The target was a Streptomyces protein containing a siderophore-interacting protein C-terminal domain, represented by this sequence: MLLLGPAVADNRAIRFRPPEDTDLVLLWADETALPATAAVLETLPAGTPARVWLEVPHPGDVQDLATGADAEITWFVKDARDQGSPMALDSIRAAELPPAERPYVWIAGEAGCVRRLRRHFVGERGIDRGRVTFVGYWRHGLTEEQLREQG

The starting design was a 74-residue minibinder: SNLRVRITDDRVTVEYDGETETWYRIGKVRVEVDENGDTVTVEIEVKDEEGDDALLTITVAADDSVTVIVANLN

Folding the sequences together gives this model.
């Protein structure tokens, strides 16, 4: 379950609904959606072709995710100073994807990253907009912690 | 990071770190306050530049932090 800020509504970030005719699953997520990604991978039908790119803040966040899918999972460890651009984008652009007629894309994380990936999948790879699910967030706050750290 | 959200009669604009995204409103603005009065949530149905319907959810927490979530409605 993805929780961004207060849990006012249920988790609108998990909207994994591939059409029934899906023949390739493409997933990108950062740490905010990692639990949702793990759940998705556990539910994919055995042998489902999948390509997964995951970005996490620490090497210790890298884990073995259980799946029956035919998944290739690539992990990226974020530098704390890298913001707003997905580390995975160059890798995704260069990827040789399995042949597929009806791919499904699910991308979730920081909004700038999501926007760039959405533009790649729709605009550069030509994937139908109806086969792309995206969830992006922006955060801003002078939290009390941030205020106390200003010197 | 600077996050600015502007809601007008026909548009919602989100500006973050010098980048701007704009949506056209297509539905009601819904406002909900949690039971303690501490958290305000604003939901707005919008259409993006590519013609897809999406839901914008803006949450303002008690400490004045702001989160904006965009998700397509399909």
């Amino acid at each position: 379950m993805l929780l961004l800020g207060p849990a006012v509504a249920d988790n609108r970030a998990i909207r994994f609904r591939p059409p029934e005719d899906t023949d390739l699953v493409l997933l990108w997520a950062d740490e905010t959606a990692l639990p949702a990604t793990a759940a998705v991978l556990e539910t994919l039908p055995a042998g489902t072709p999948a390509r997964v790119w995951l970005e996490v803040p620490h090497p210790g966040d890298v884990q073995d995710l259980a799946t029956g899918a035919d998944a290739e999972i690539t992990w990226f460890v974020k530098d704390a100073r890298d913001q707003g651009s997905p580390m995975a984008l160059d890798s995704i652009r260069a990827a040789e994807l399995p042949p597929a007629e009806r791919p499904y894309v699910w991308i979730a994380g920081e909004a700038g990253c999501v926007r760039r990936l959405r533009r790649h999948f729709v605009g550069e790879r030509g994937i139908d907009r109806g086969r792309v699910t995206f969830v992006g967030y922006w955060r801003h706050g002078l939290t009390e912690e941030q205020l106390r750290e200003q010197g | 990071s600077n996050l600015r959200v502007r809601i007008t009669d026909d548009r919602v604009t989100v500006e973050y770190d010098g980048e701007t995204e704009t949506w056209y409103r297509i539905g009601k603005v819904r406002v909900e306050v949690d039971e303690n009065g501490d958290t305000v949530t604003v939901e707005i149905e919008v259409k993006d530049e590519e013609g897809d319907d999406a839901l914008l959810t803006i949450t303002v927490a008690a400490d004045d932090s702001v989160t904006v979530i965009v998700a397509n409605l399909n």

The site comprised a target strand running from Val132 to His140, a helix bearing Arg115, Arg116, Arg118 and Arg119, and the loop residues Arg15 and Arg129. The binder's seventh strand paired with the target strand through backbone hydrogen bonds from Val66, Val68, Val70 and Asn72. Nonpolar binder side chains gathered around target Trp138, and acidic ones formed salt bridges with several of the arginines. All structures and outcomes described here were computed, and none was measured.

The first candidate combined Y16M and N72V. Binder Tyr16 had rested against target Trp138. Binder Asn72 had touched target Thr133 and Phe134, hydrogen bonding through its side chain to the backbone of Val132 and Phe134, and through its own backbone to Arg15 and Phe134. The candidate ranked lower than the starting design, which remained the baseline. It could not be placed reliably on the target. Valine lacks asparagine's hydrogen-bonding amide, a plausible cost, although the effects of the two mutations were not separated.

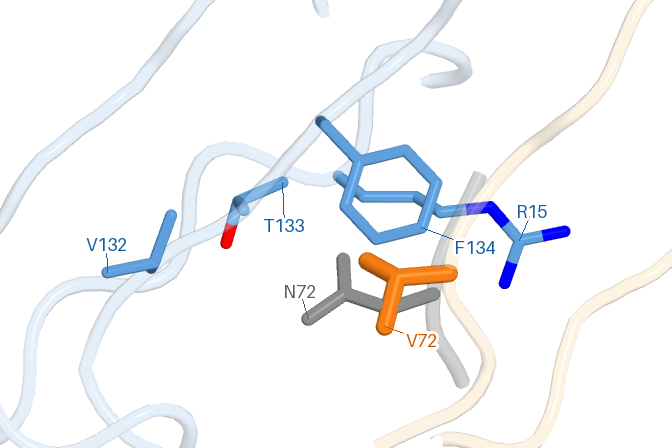
N72V is shown with the old side chain in gray, the new one in orange, and target Arg15, Val132, Thr133 and Phe134 in blue. Each close-up shows one of several predicted models, with close polar atoms joined by dashes; some don't hold up in repeat predictions, and the text doesn't count them.

V14E and V68N replaced valines on the binder's second and seventh strands, both of which had contacted target Trp138. By the model, this candidate was far less likely to bind. No dependable binding mode emerged. Polar groups were probably ill suited to the nonpolar cluster around the tryptophan, though either mutation could have been responsible.

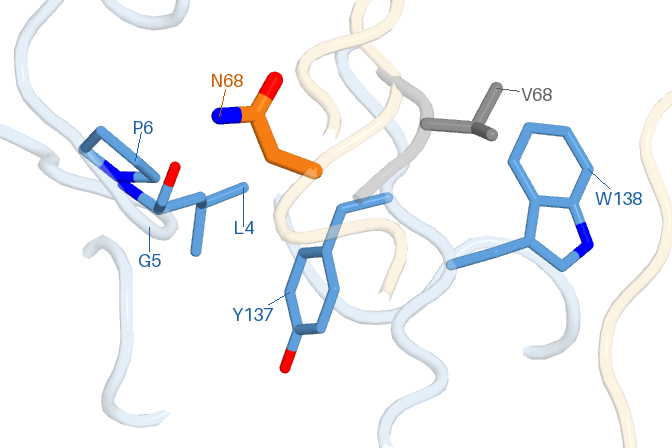
V68N is overlaid on the earlier design's pose, near target Leu4, Pro6, Tyr137 and Trp138.

I69A and N72E both fell on the pairing strand, where Ile69 had touched target Leu4 and Asn72 had bonded to the target backbone. The pair was expected to reduce affinity greatly, and the position of the binder became uncertain. Alanine offers less packing surface than isoleucine, and a glutamate carboxylate cannot donate hydrogen bonds, so both changes may have contributed.

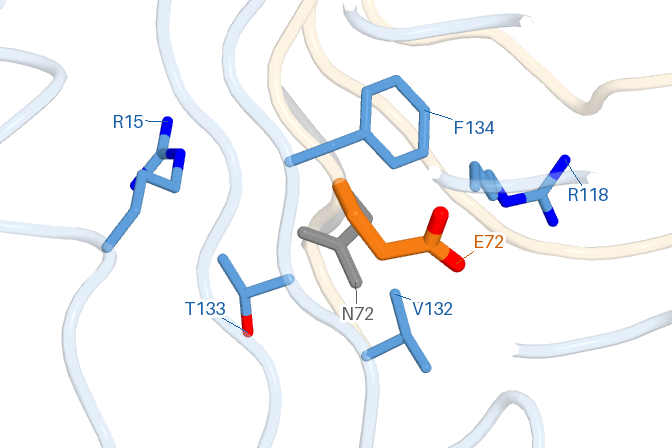
N72E appears with target Arg15, Arg118, Val132, Thr133 and Phe134.

The next candidate joined T39F, at a fifth-strand position with no consistent target contact, to N72I, beside target Thr133 and Phe134. It ranked lower than the baseline and yielded no trustworthy complex. Loss of the Asn72 amide was again a possible cause, with the contribution of Phe39 unknown.

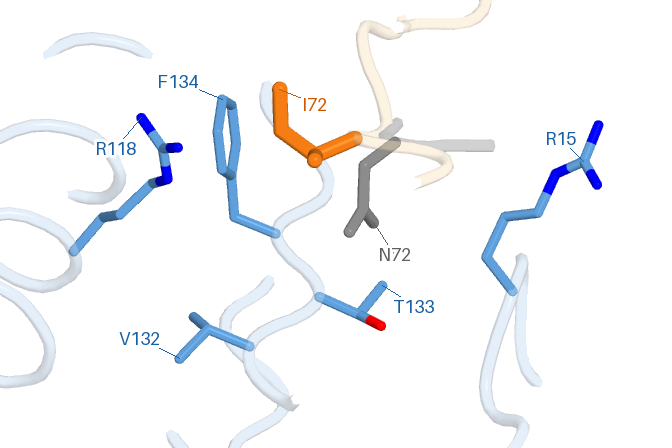
N72I is drawn beside target Arg15, Arg118 and Val132 through Phe134.

A61K placed a lysine on the sixth strand, where the alanine had made no lasting contact with the target. The mutation was predicted to improve binding and entered the baseline. Lys61 also lacked a stable partner, but elsewhere binder Glu50 gained a salt bridge to target Arg119. Any benefit appeared indirect, and the contacts did not reveal how it arose.

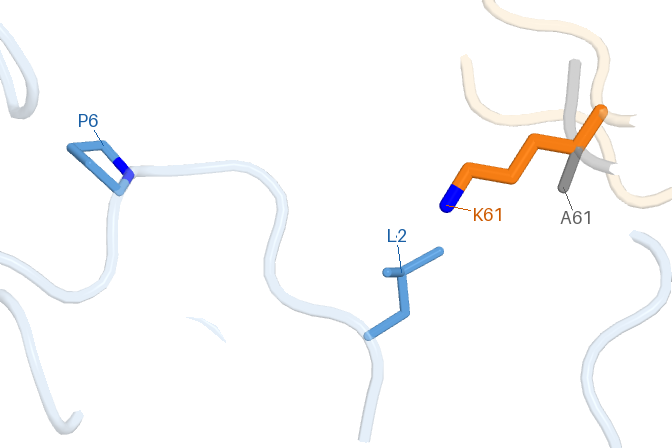
A61K is shown with target Leu2 and Pro6.

W23Y exchanged one aromatic residue for another on the third strand, where Trp23 had lain against target Trp138. The candidate ranked higher, and Tyr23 was carried forward with Lys61. The tyrosine kept the Trp138 contact while the binder shifted, bringing its Glu50 against target Arg118 and its Ser65 against target Leu142. The smaller ring may have let the binder settle more comfortably around the tryptophan.

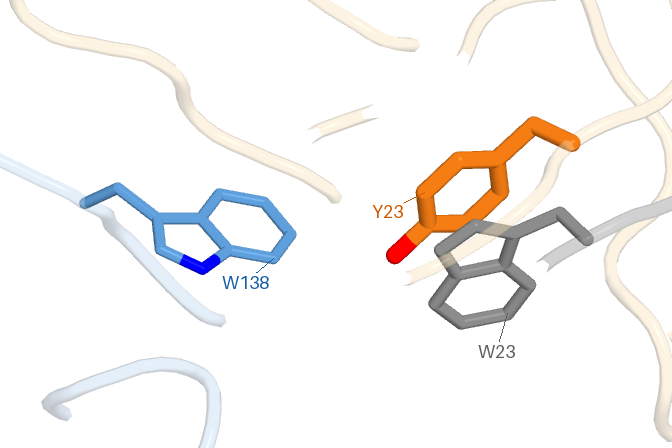
W23Y is seen next to target Trp138.

E19R and L73R introduced two arginines. Glu19, on the third strand, had formed salt bridges with target Arg115 and Arg116, whereas the loop residue Leu73 had only grazed target Arg15. The combination was predicted to impair binding severely. In the shifted complex, Arg19 had left the helix arginines to contact target Gln83 and bond to its backbone, while Arg73 stayed at the margin of Arg15. Reversing a charge beside a positive helix was the likeliest cause, although E19R was not tested alone.

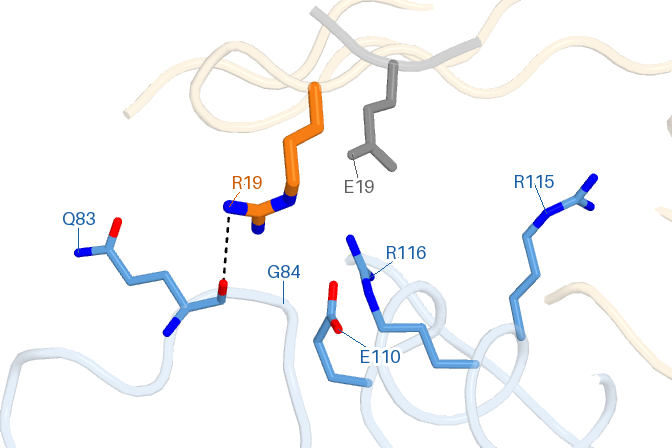
E19R is displayed with target Gln83, Gly84, Glu110, Arg115 and Arg116.

V66E altered the pairing strand where Val66 had made a main-chain hydrogen bond with target His140. The candidate ranked far lower, and its placement on the target was unresolved. Glutamate could in principle make the same backbone bond, so that contact did not explain the result. Its charge or its weaker preference for strands may have disturbed this end of the pairing.

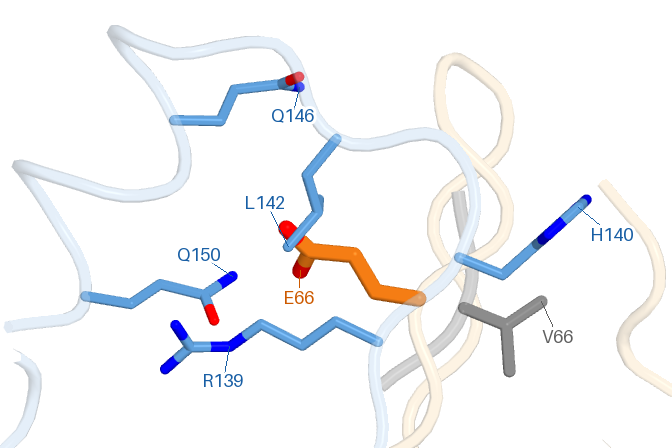
V66E is superimposed on the earlier design's pose, with target Arg139, His140, Leu142, Gln146 and Gln150.

N72E was then made alone, replacing the amide that had bonded to the backbone of target Val132 and Phe134. The model judged this candidate much less likely to bind and gave it no reliable pose. The mutation was thus damaging without I69A, probably because a longer, charged side chain could not reproduce the bonds made by asparagine.

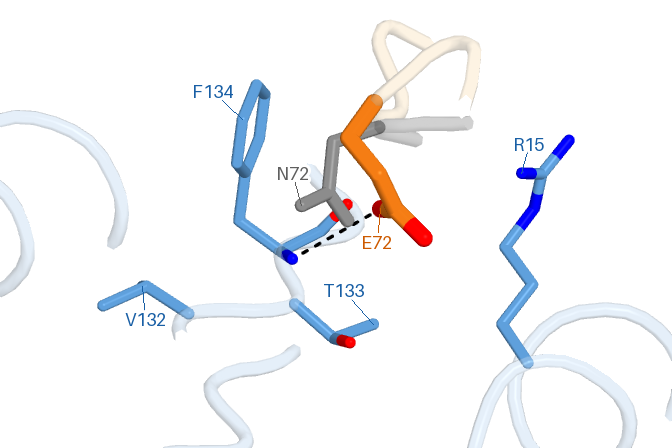
N72E is pictured among target Arg15, Val132, Thr133 and Phe134.

I69T and N74Q changed two lightly engaged residues. Ile69 now only skimmed target Val135, Gly136 and Tyr137, and the terminal Asn74 brushed target Arg129. The mutations were expected to reduce affinity. Thr69 kept the same faint contacts, Gln74 lay just within reach of target Gly130, and a shift separated binder Ser65 from target Leu142. These small differences offered no clear explanation.

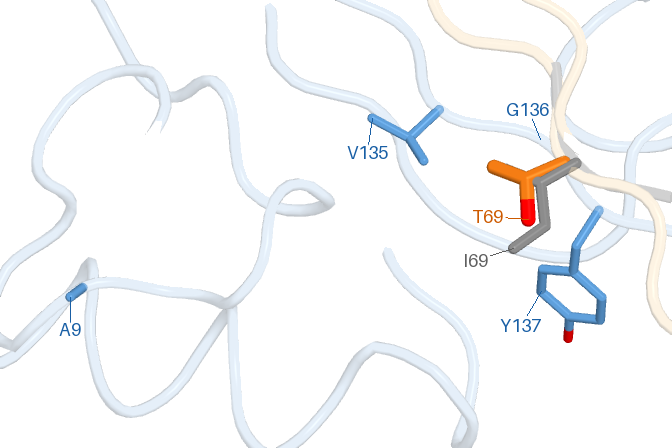
I69T is shown alongside target Ala9, Val135, Gly136 and Tyr137.

N72Q added one methylene to the side chain that had bonded to the backbone of target Val132 and Phe134, while preserving its amide. The candidate ranked far below the baseline. Gln72 retained the main-chain bonds and the bond to Val132, but lost the side-chain bond to Phe134 and the packing against Thr133. This suggested that the position required the exact reach of asparagine as well as its chemistry.

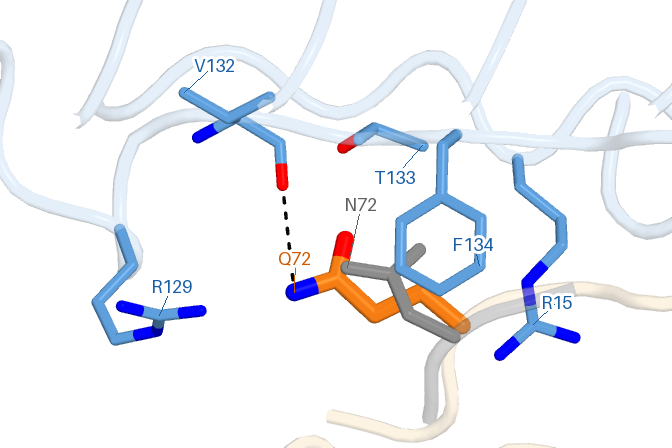
N72Q appears with target Arg15, Arg129 and Val132 through Phe134.

G51W put a bulky ring on the sixth strand, in place of a glycine that had no persistent target contact. It was predicted to impair binding. Trp51 found no steady partner either, and the binder moved, gaining contacts with target His140 and Leu147 while losing those of its Ser65 with target Gly141 and Leu142. The contacts left the cause unclear, although glycine's flexibility may have helped to position the flanking Glu50 and Asp52.

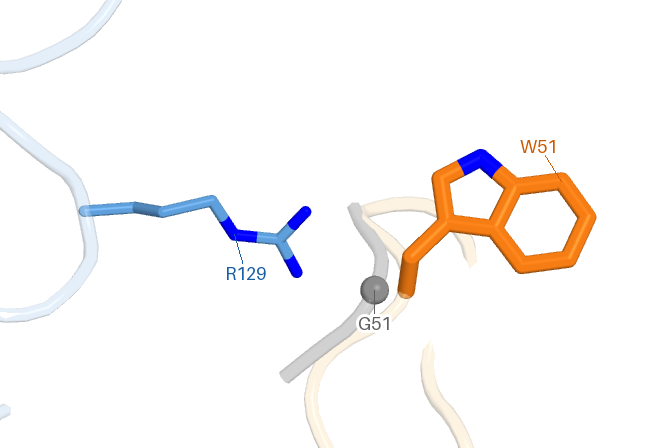
G51W is drawn with target Arg129.

N72L substituted a nonpolar side chain of similar shape for the asparagine lying against target Thr133 and Phe134. A large reduction in affinity was expected, and no well-defined complex was obtained. Shape alone was evidently insufficient, which again pointed to the hydrogen bonds of the amide.

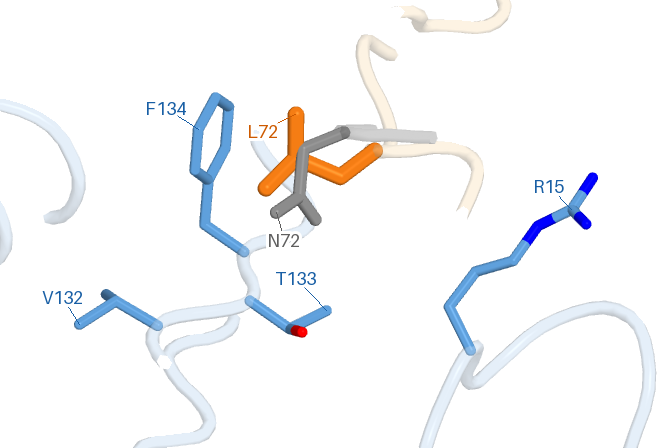
N72L is viewed beside target Arg15, Val132, Thr133 and Phe134.

E50D shortened an acidic loop residue. Glu50 had leaned on target Arg118, formed salt bridges with Arg118 and Arg119, and bonded through its backbone to Arg129. The candidate was more likely to bind, by the model, and became the baseline. Asp50 preserved all of these interactions in a shifted pose, so the contacts did not account for the gain, but a less flexible side chain may have been cheaper to immobilize. Binder Ser65 lost its contacts with target Gly141 and Leu142, which indicated that they were dispensable.

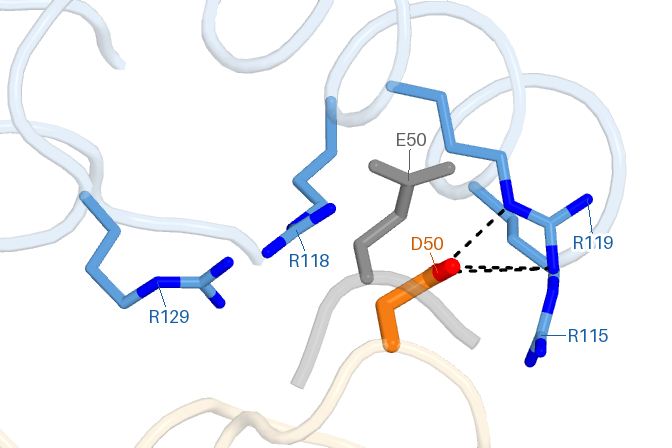
E50D is shown among target Arg115, Arg118, Arg119 and Arg129.

D52E lengthened a nearby acid on the sixth strand, where Asp52 had formed salt bridges with target Arg118 and Arg129 and touched Phe134. This candidate ranked lower. Glu52 lay against Arg129 and Phe134 and kept the Arg129 salt bridge, but the binder shifted and the bridge to Arg118 disappeared. The shorter aspartate probably held its charge where both arginines could reach it.

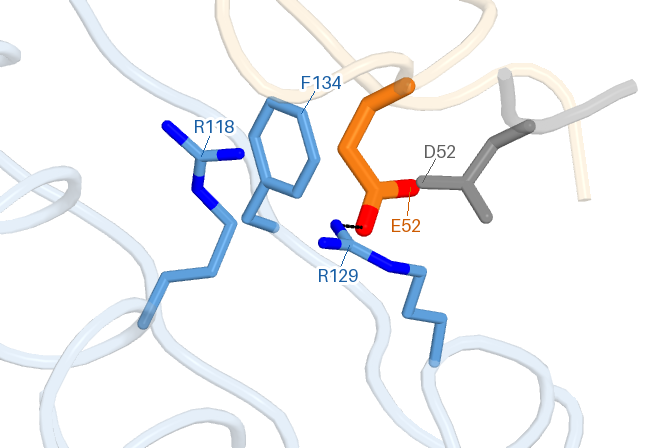
D52E is displayed with target Arg118, Arg129 and Phe134.

I7V and E21F were introduced together. Ile7, on the first strand, had no regular target contact, while Glu21, on the third, had touched target Arg115 and Trp138 and formed a salt bridge with Arg115. The pair was expected to enhance affinity greatly, and both mutations joined the baseline.

Val7 remained without a partner, whereas Phe21 packed against target Ala111, Gly112, Arg115 and Trp138. The backbones of binder Thr20 and Gly51 gained hydrogen bonds to target Arg115 and Arg129, respectively, and binder Leu56 reached Trp138, although Asp50 lost its salt bridge to target Arg118. The phenyl ring plausibly filled a nonpolar space between the helix and the tryptophan, but a contribution from Val7 could not be excluded.

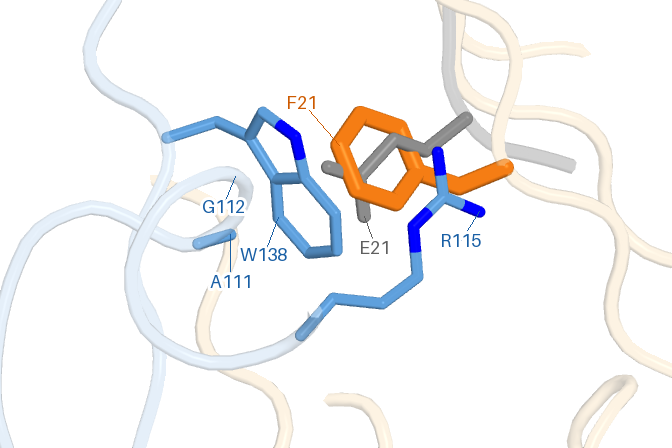
E21F is seen with target Ala111, Gly112, Arg115 and Trp138.

N72E was made again on this baseline, in which Asn72 still bonded to target Arg15, Val132 and Phe134. It was predicted to impair binding sharply and left the binder without a credible position. The gains elsewhere apparently could not compensate for losing the asparagine.

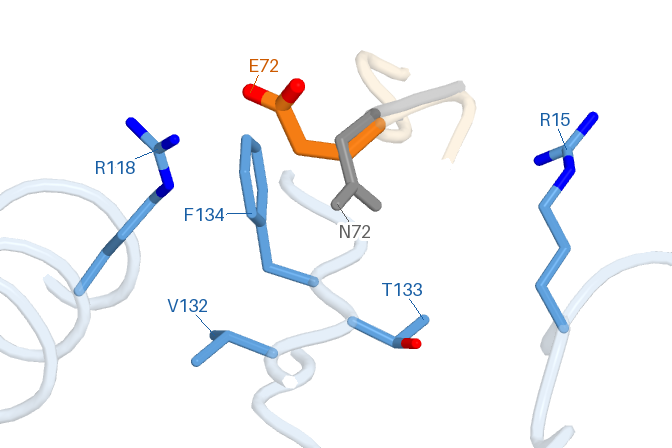
N72E is drawn near target Arg15, Arg118, Val132, Thr133 and Phe134.

T67M changed a residue of the pairing strand that had made only glancing contact with target Trp138. The candidate ranked about level with the baseline and was not adopted. Met67 lay against target Arg139, but the pose shifted and binder Leu56 parted from Trp138, so the gain and the loss may have cancelled.

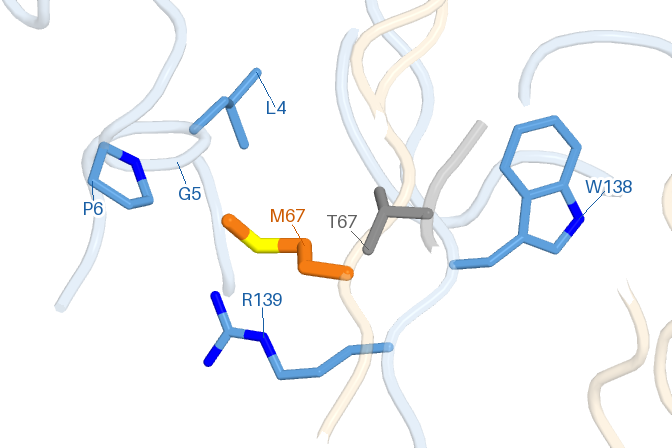
T67M appears with target Leu4, Gly5, Pro6, Trp138 and Arg139.

The best design carried I7V, E21F, W23Y, E50D and A61K. It ranked far higher than the starting design, and its interface was predicted with confidence. Its sequence was: SNLRVRVTDDRVTVEYDGETFTYYRIGKVRVEVDENGDTVTVEIEVKDEDGDDALLTITVKADDSVTVIVANLN

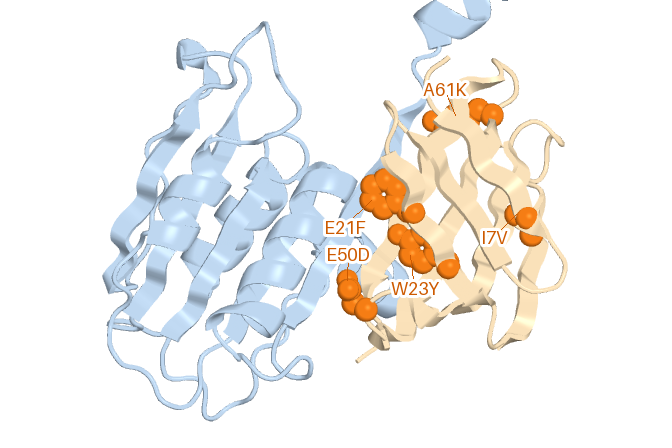
The whole final complex is shown with the target in pale blue, the binder in pale orange, and the side chains that differ from the start as orange spheres.

Overall, the predictions favored a binder strand paired with the target's Phe134, Gly136 and Trp138, through Asn72, Val70 and Val68 respectively. Asparagine at position 72 was the clearest preference, since glutamate, glutamine and leucine each ranked far lower alone, and valine and isoleucine ranked lower in double mutants. Around target Trp138, the favored surface was nonpolar and aromatic, built from binder Leu3, Val14, Tyr16, Phe21, Tyr23, Leu56, Val68 and Val70. Tyrosine was preferred to tryptophan at position 23, and phenylalanine at position 21, tested only alongside I7V, extended the packing to the target helix.

Facing the target's arginines, the predictions favored acids at binder positions 19, 50 and 52, with aspartate preferred to glutamate at the latter two. Binder Glu49 also formed salt bridges there but was never varied. The changes to avoid, by the model, were replacement of Asn72, glutamate at position 66 and tryptophan at position 51. On the less direct evidence of double mutants, positive charge at position 19 and polar side chains at positions 14 and 68 were also disfavored.